A tryptophan flanked by arginines marks one side of the binding site on this target, a secreted protein from Actinomycetes (or one domain of it). Nearby, another helical stretch presents a glutamate and a run of leucines.

Target sequence: MSVWGNLATQLPALLGVLVGTAGTMLVTSLNERTRWRRSQTVRWDERRLDAYVELTKAVKEIHAVATQMLGEHRPEARRPALDRAEGLARLAEADVRHTLAWEAVLLLGDEATVEAAAEWRHAVRDIESAARGLPRPPSDVPGMIHRADVGRDRFYHAARRSLGVRGGSVAQVRQLLPGSGGAEPVTIARRRPAGRRAADSGQP

Starting minibinder, 73 residues: ESPPAQIVKERLANPFVPEIYKEPLKEVLEVLETSPEDEIASELRKLKEKYAGLVGMAVFIELLIEQVEAEQQ

This is the structural model for those sequences.
């Protein structure tokens, strides 16, 4: 009869073990779910980054090759002349890579990044058309290059926001300026190559 | 509403997404919203094969499959 008494006295301990085990499994499951969701966000961001990088490579090559081809027709060209047949071959290869990367950006990128990419791509296509000698409205080469540079910078800013770097940068601002809040973020803007001097001289 | 379905809806609302992707995206959304949870990944694989000629669409569907399968484990 002590066997039945032992079962009755062990019931509270057995319930405690079951509750503790269930609680531990619940906490472990919630922690794994949170880490898992962060892992999925990182995987989407990695695929987005890959698409943005591949698009950037292709658009920059088209821009560089087309600009160099156009430089042959300028009396002040500082770059070596690019053989036209070589230029056209490089444009054709970069066009293929651009098409593949563009499709990925269309579907992986957010609306703002896709819009910025479309604008940059269009501006560079104008330069390419000029380099290929295609019929088009008259335009100036410096103006086309300026629009492509603006489009590139807008795409970089949109892509960085798309990858969530701005969110981490907000946390950094709070950490560096714990008082009434930051006047200047410690964001990608401080670490932008184009903005290095402005970031250094951004004193209040 | 599931995070994969929300992603697809954002793409459908994007004015820069060409019309050729609208029907594939609608088919993907229908799978995500109406299929049993244990069949979503297999139905998405069928759509990935159907749209293999749209390389960007195939990559997009693969990412959705990975997310769905990861959520089920």

Every structure and outcome here reflects a computer prediction of the interface, and none is a laboratory measurement.

Initially, the binder's fourth helix lies across target W44 and L107, with further contacts from its first two helices and the loop between them. Each candidate makes one or more replacements in the parent sequence, meaning the best design so far.

## Candidate 1: E71->M

Binder E71, in helix 4, has no steady contact with the target. The E71->M change is predicted to hurt binding. No reliable bound arrangement emerges, which the contacts do not explain, and E71 stays.

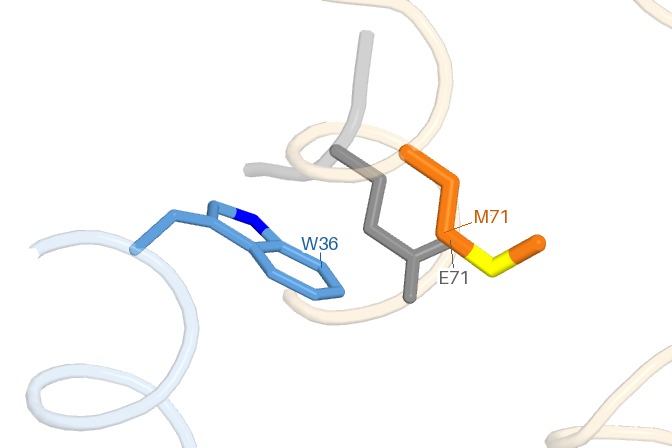
E71->M beside target W36, with the old side chain gray, the new one orange and target residues blue. Throughout, dashed lines are the polar contacts of just the one model drawn; the text follows the consensus of the predictions, so the two can differ.

## Candidate 2: V17->M and A52->S

Both are binder loop positions: V17 grazes target L106, while A52 has no steady partner. This candidate's predicted affinity is higher than that of the parent sequence.

M17 rests against target L106 and L107, and S52 still lacks a partner. The longer methionine plausibly covers more hydrophobic surface, although the two replacements are not tested separately. Both carry forward.

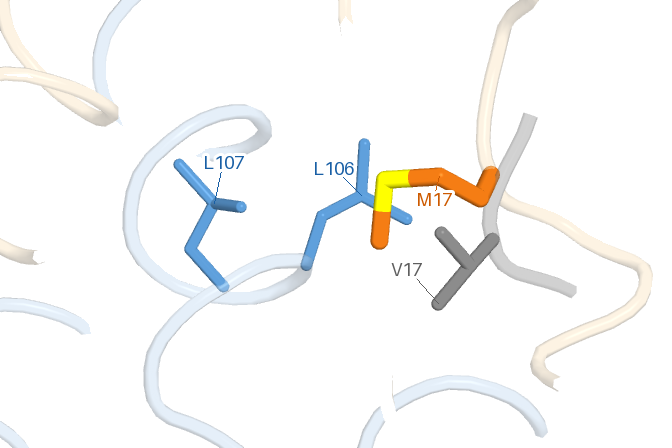
V17->M with target L106 and L107.

## Candidate 3: P15->R, L25->W and L63->Y

In the binder, loop residue P15 brushes target E111, L25 in helix 2 meets target L107, and L63 in helix 4 lies against target W44 and R47. With these replacements in place, predicted binding falls sharply.

The complex cannot be modelled with confidence. Bulky aromatics may crowd spaces that suit leucine, or losing proline may loosen the loop. None is kept.

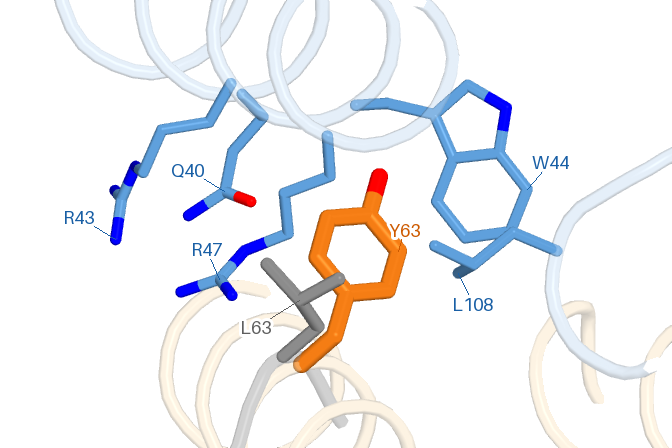
L63->Y among target Q40, R43, W44, R47 and L108.

## Candidate 4: Y21->L

Binder Y21, in helix 2, hydrogen-bonds to target E103 and lies against both it and L106. The computed affinity conferred by Y21->L far exceeds that of the parent sequence.

L21 gives up the hydrogen bond and touches target E103 and L107. Elsewhere, binder E62 gains a salt bridge to target R47, binder R11 loses its bond to the target L108 backbone, and binder L64 leaves target W44. A compact aliphatic side chain probably seats better beside the target's leucines, suggesting that fit can outweigh a hydrogen bond. L21 is kept.

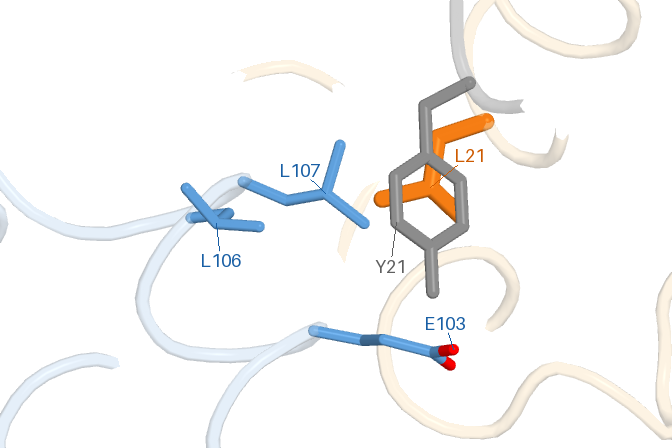
Y21->L with target E103, L106 and L107.

## Candidate 5: R11->W

From helix 1, binder R11 leans on target L107 and hydrogen-bonds to its backbone, close to the like charge of target R48. Adding R11->W to the binder is expected to make binding much weaker.

No dependable pose results. Arginine's flexible reach to the backbone may be worth more than relief from charge repulsion. R11 stays.

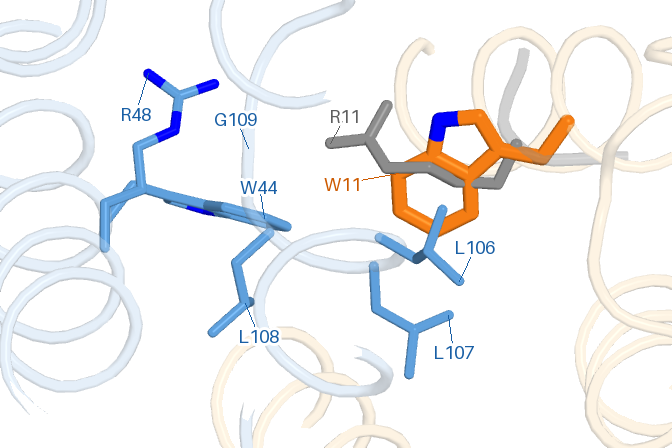
R11->W laid onto the earlier pose, near target W44, R48 and L106 to G109.

## Candidate 6: F60->W

Binder F60, in helix 4, nestles against target W44, L107 and L108. F60->W pushes predicted binding downward.

W60 keeps those partners and hydrogen-bonds to the target L107 backbone, while binder R11 shifts from that backbone to those of target L106 and G109. Binder Q67 gains a bond to target W44, but binder M17 and V59 lose contact with target L107 and R47, respectively. The larger ring seems to unsettle its neighbours, so F60 remains.

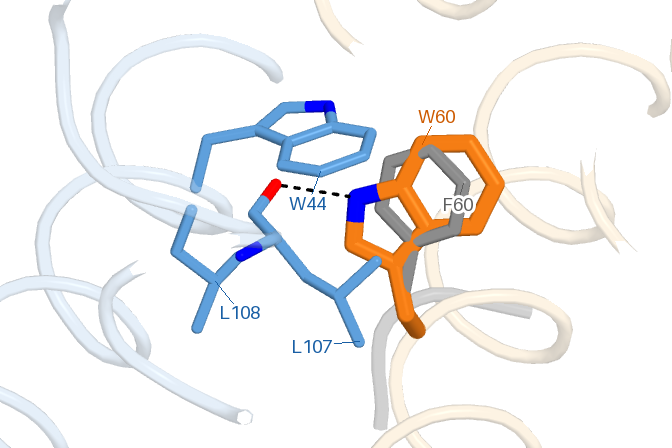
F60->W with target W44, L107 and L108.

## Candidate 7: I20->H

Binder I20, in helix 2, makes no lasting target contact. The I20->H change helps predicted binding.

H20 touches target E103 and hydrogen-bonds to it, perhaps restoring the polar partner that this carboxylate lost with binder Y21. H20 joins the parent sequence.

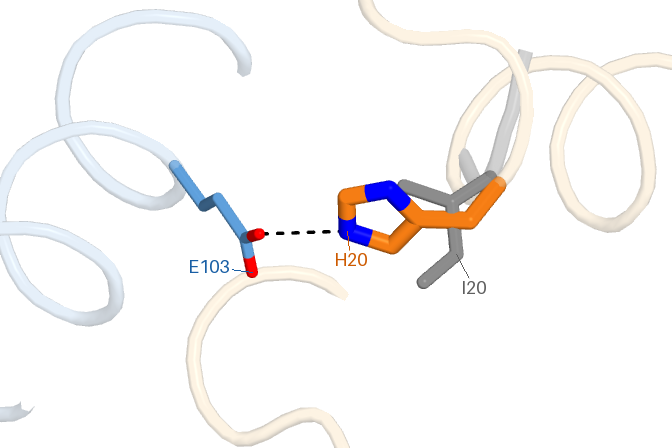
I20->H beside target E103.

## Candidate 8: R11->I and L25->F

Binder R11 and L25 both touch target L107, and R11 also bonds to its backbone. Compared with the parent sequence, this candidate's modelled affinity is much lower.

Its placement on the target is uncertain. Isoleucine's side chain cannot donate a hydrogen bond, and the result echoes R11->W, though crowding by F25 may contribute. Both replacements are dropped.

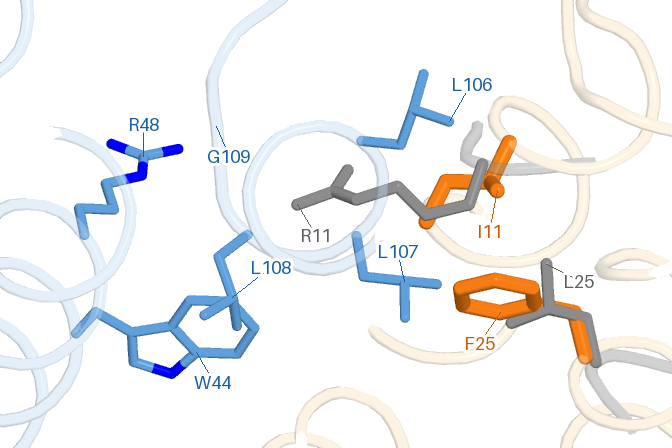
R11->I and L25->F laid onto the earlier pose, near target W44, R48 and L106 to G109.

## Candidate 9: M17->Y

Binder loop residue M17 covers target L106 and L107. With M17->Y in place, computed binding falls.

Y17 touches both leucines and hydrogen-bonds to their backbones, but neighbouring binder F16 loses target W102, V114 and E115. Accommodating the rigid ring apparently costs more packing than the new bonds repay. M17 is retained.

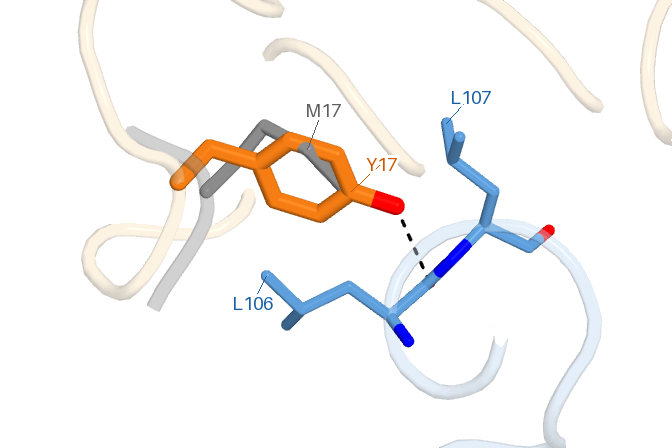
M17->Y with target L106 and L107.

## Candidate 10: E71->Y

Binder E71 now rests against target W36. The predicted affinity conferred by E71->Y roughly equals that of the parent sequence.

Y71 holds no steady contact, suggesting that touching target W36 from here adds little. E71 stays.

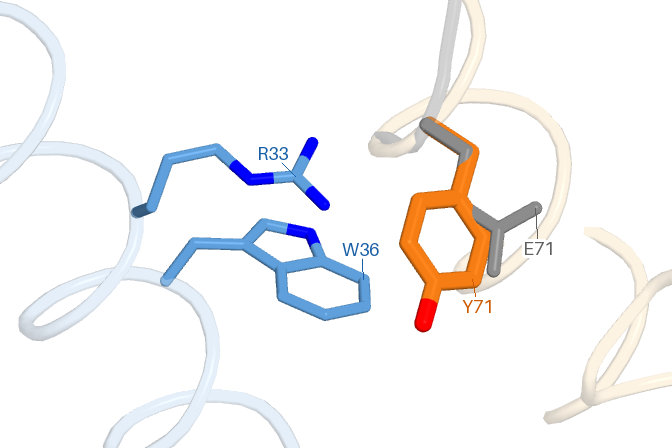
E71->Y near target R33 and W36.

## Candidate 11: L21->Y, Q67->Y and E71->I

Binder L21 contacts target E103 and L107, while Q67 and E71 in binder helix 4 meet target Q40 and W36, respectively. Adding these replacements is expected to make binding far weaker.

Y21 regains its hydrogen bond to target E103, Y67 only skims target Q40 and W44, and I71 finds no stable partner. Binder V59 and F60 both lose target L108. Candidate 4 makes the returning tyrosine a likely contributor, but the other replacements may share the blame. All are discarded.

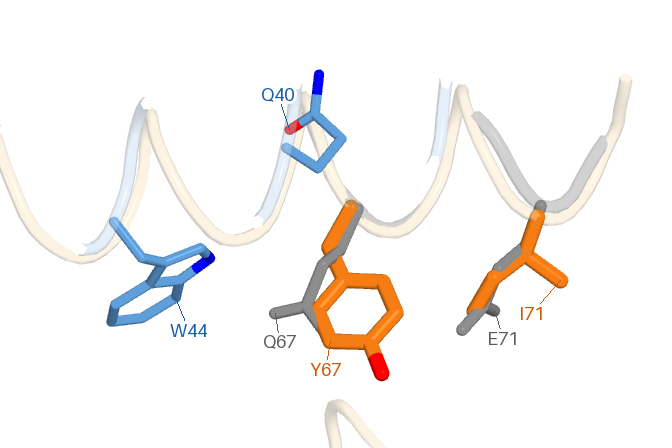
Q67->Y and E71->I with target Q40 and W44, the old binder laid onto the new pose.

## Candidate 12: P18->L, G56->A and E66->K

Binder loop residue P18 touches target L106. In binder helix 4, G56 grazes target A104 and L107, and E66 forms a salt bridge with target R43. Together, the replacements push predicted binding upward.

L18 reaches target W102 as well as L106, and A56 settles against target E103 and A104. K66 touches target R43 without the salt bridge, and binder M17 loses target L107. Added nonpolar packing may outweigh these losses, though no single replacement can take the credit. All three carry forward.

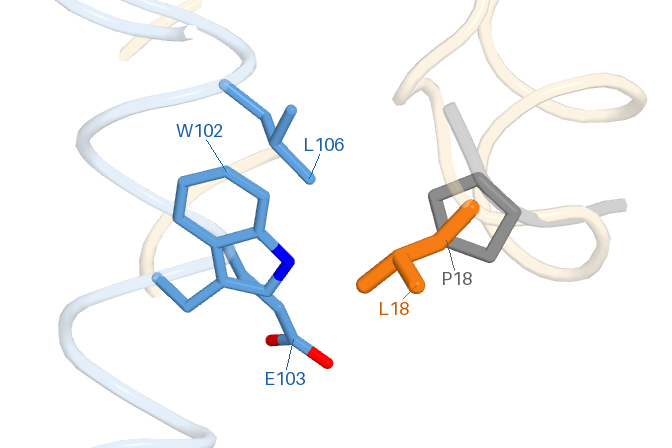
P18->L with target W102, E103 and L106, the old binder laid onto the new pose.

## Candidate 13: A56->M and L63->E

Binder A56 sits against target E103 and A104, and binder L63 against target R43, W44 and R47. The paired change is predicted to hurt binding.

M56 gains no new partners. E63 forms a salt bridge with target R47 but leaves R43, while binder K66 approaches the like charge of target R47 and binder F60 loses target L108. A carboxylate may suit this partly hydrophobic spot poorly, or methionine may be too large. Neither is kept.

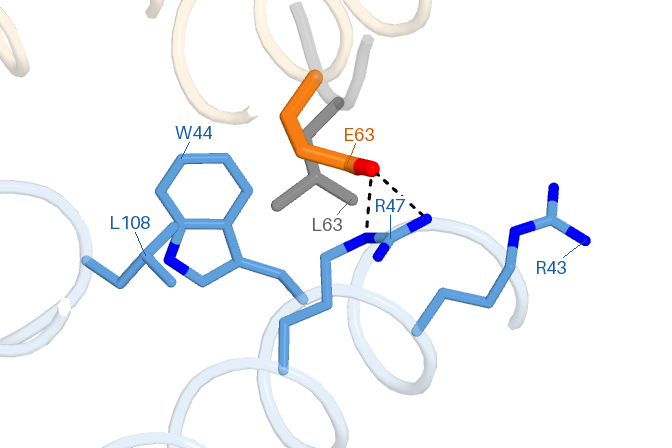
L63->E among target R43, W44, R47 and L108.

## Candidate 14: V59->T

Binder V59, in helix 4, lies along target R47. The V59->T candidate's computed affinity is about the same as that of the parent sequence.

T59 preserves the contact, probably because threonine resembles valine in shape. V59 remains.

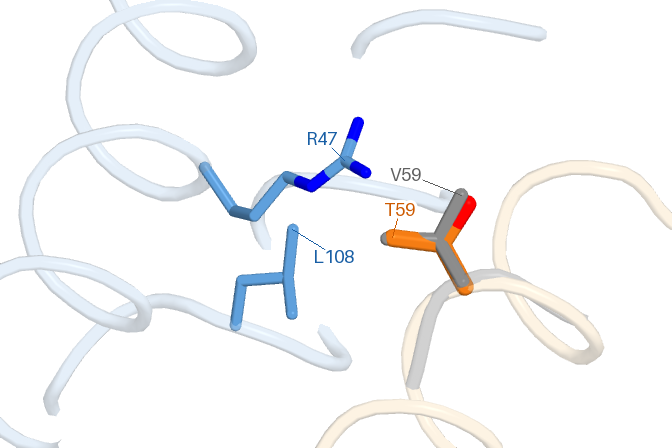
V59->T with target R47 and L108.

## Candidate 15: F16->H, K66->E and Q67->M

Binder loop residue F16 covers target W102, V114, E115 and A118. Binder K66 touches target R43, and binder Q67 skims target W36, Q40 and W44. With these replacements in place, predicted binding stays roughly level.

H16 keeps the same neighbours, now hydrogen-bonding to target E115. E66 restores the salt bridge to target R43, and M67 meets target W44. These gains may be small, or offset by the cost of taking polar groups out of water. The parent sequence is unchanged.

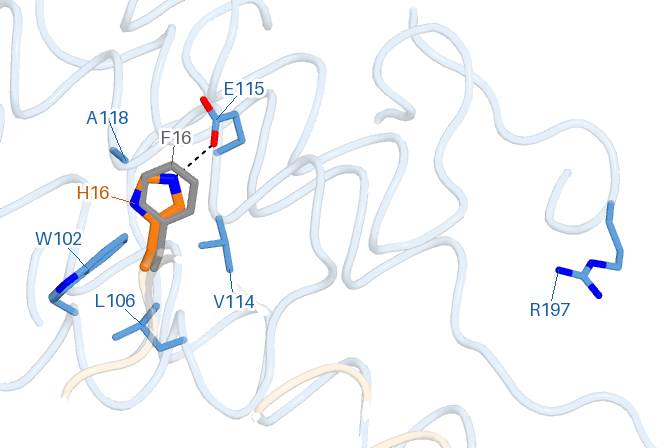
F16->H with target W102, L106, V114, E115 and A118.

## Candidate 16: E10->Q

Binder E10, in helix 1, has no persistent target partner. E10->Q moves predicted binding essentially nowhere.

Q10 also stays free, so this charge probably matters little to the interface. E10 is retained.

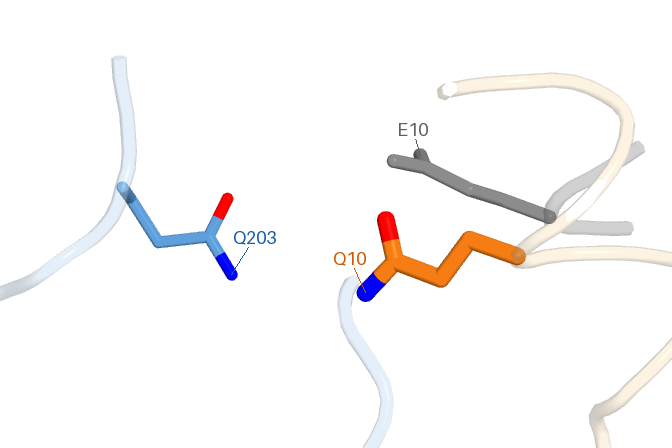
E10->Q with target Q203.

## The resulting design and the target's preferences

Candidate 12 is the best overall, with a confidently modelled interface and far better predicted binding than the start. It carries V17->M, P18->L, I20->H, Y21->L, A52->S, G56->A and E66->K.

Final sequence: ESPPAQIVKERLANPFMLEHLKEPLKEVLEVLETSPEDEIASELRKLKEKYSGLVAMAVFIELLIKQVEAEQQ

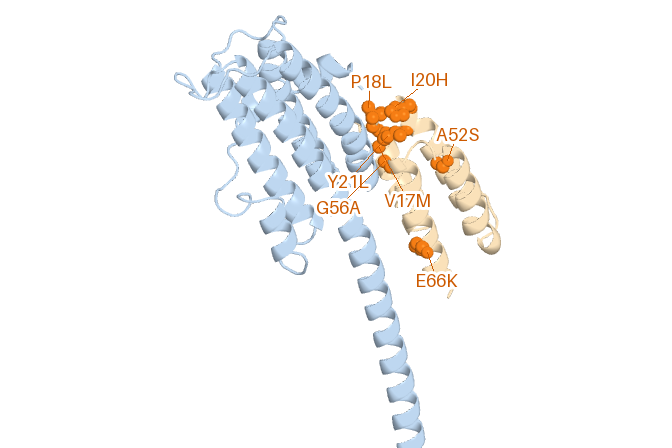
The final complex, with the target pale blue, the binder pale orange and side chains that differ from the start as orange spheres.

The predictions favor a closely fitted hydrophobic surface over target W44 and L106 to L108. On the binder, that means leucine over tyrosine at 21, phenylalanine over tryptophan at 60 and flexible methionine over tyrosine at 17, supported by I7, L25, M57 and L63. A ring at binder position 16 covers the patch around target W102 and V114. Binder L18 and A56 extend the packing, although they are favored only as part of a group.

Among polar contacts, the predictions favor binder R11 bonding to the target L107 backbone and binder H20 pairing with target E103. They argue against hydrophobic replacements for binder R11 and, less certainly, against aromatics at binder position 25 or tyrosine or glutamate at 63. Above all, they caution against gaining a hydrogen bond or salt bridge at the expense of the surrounding packing.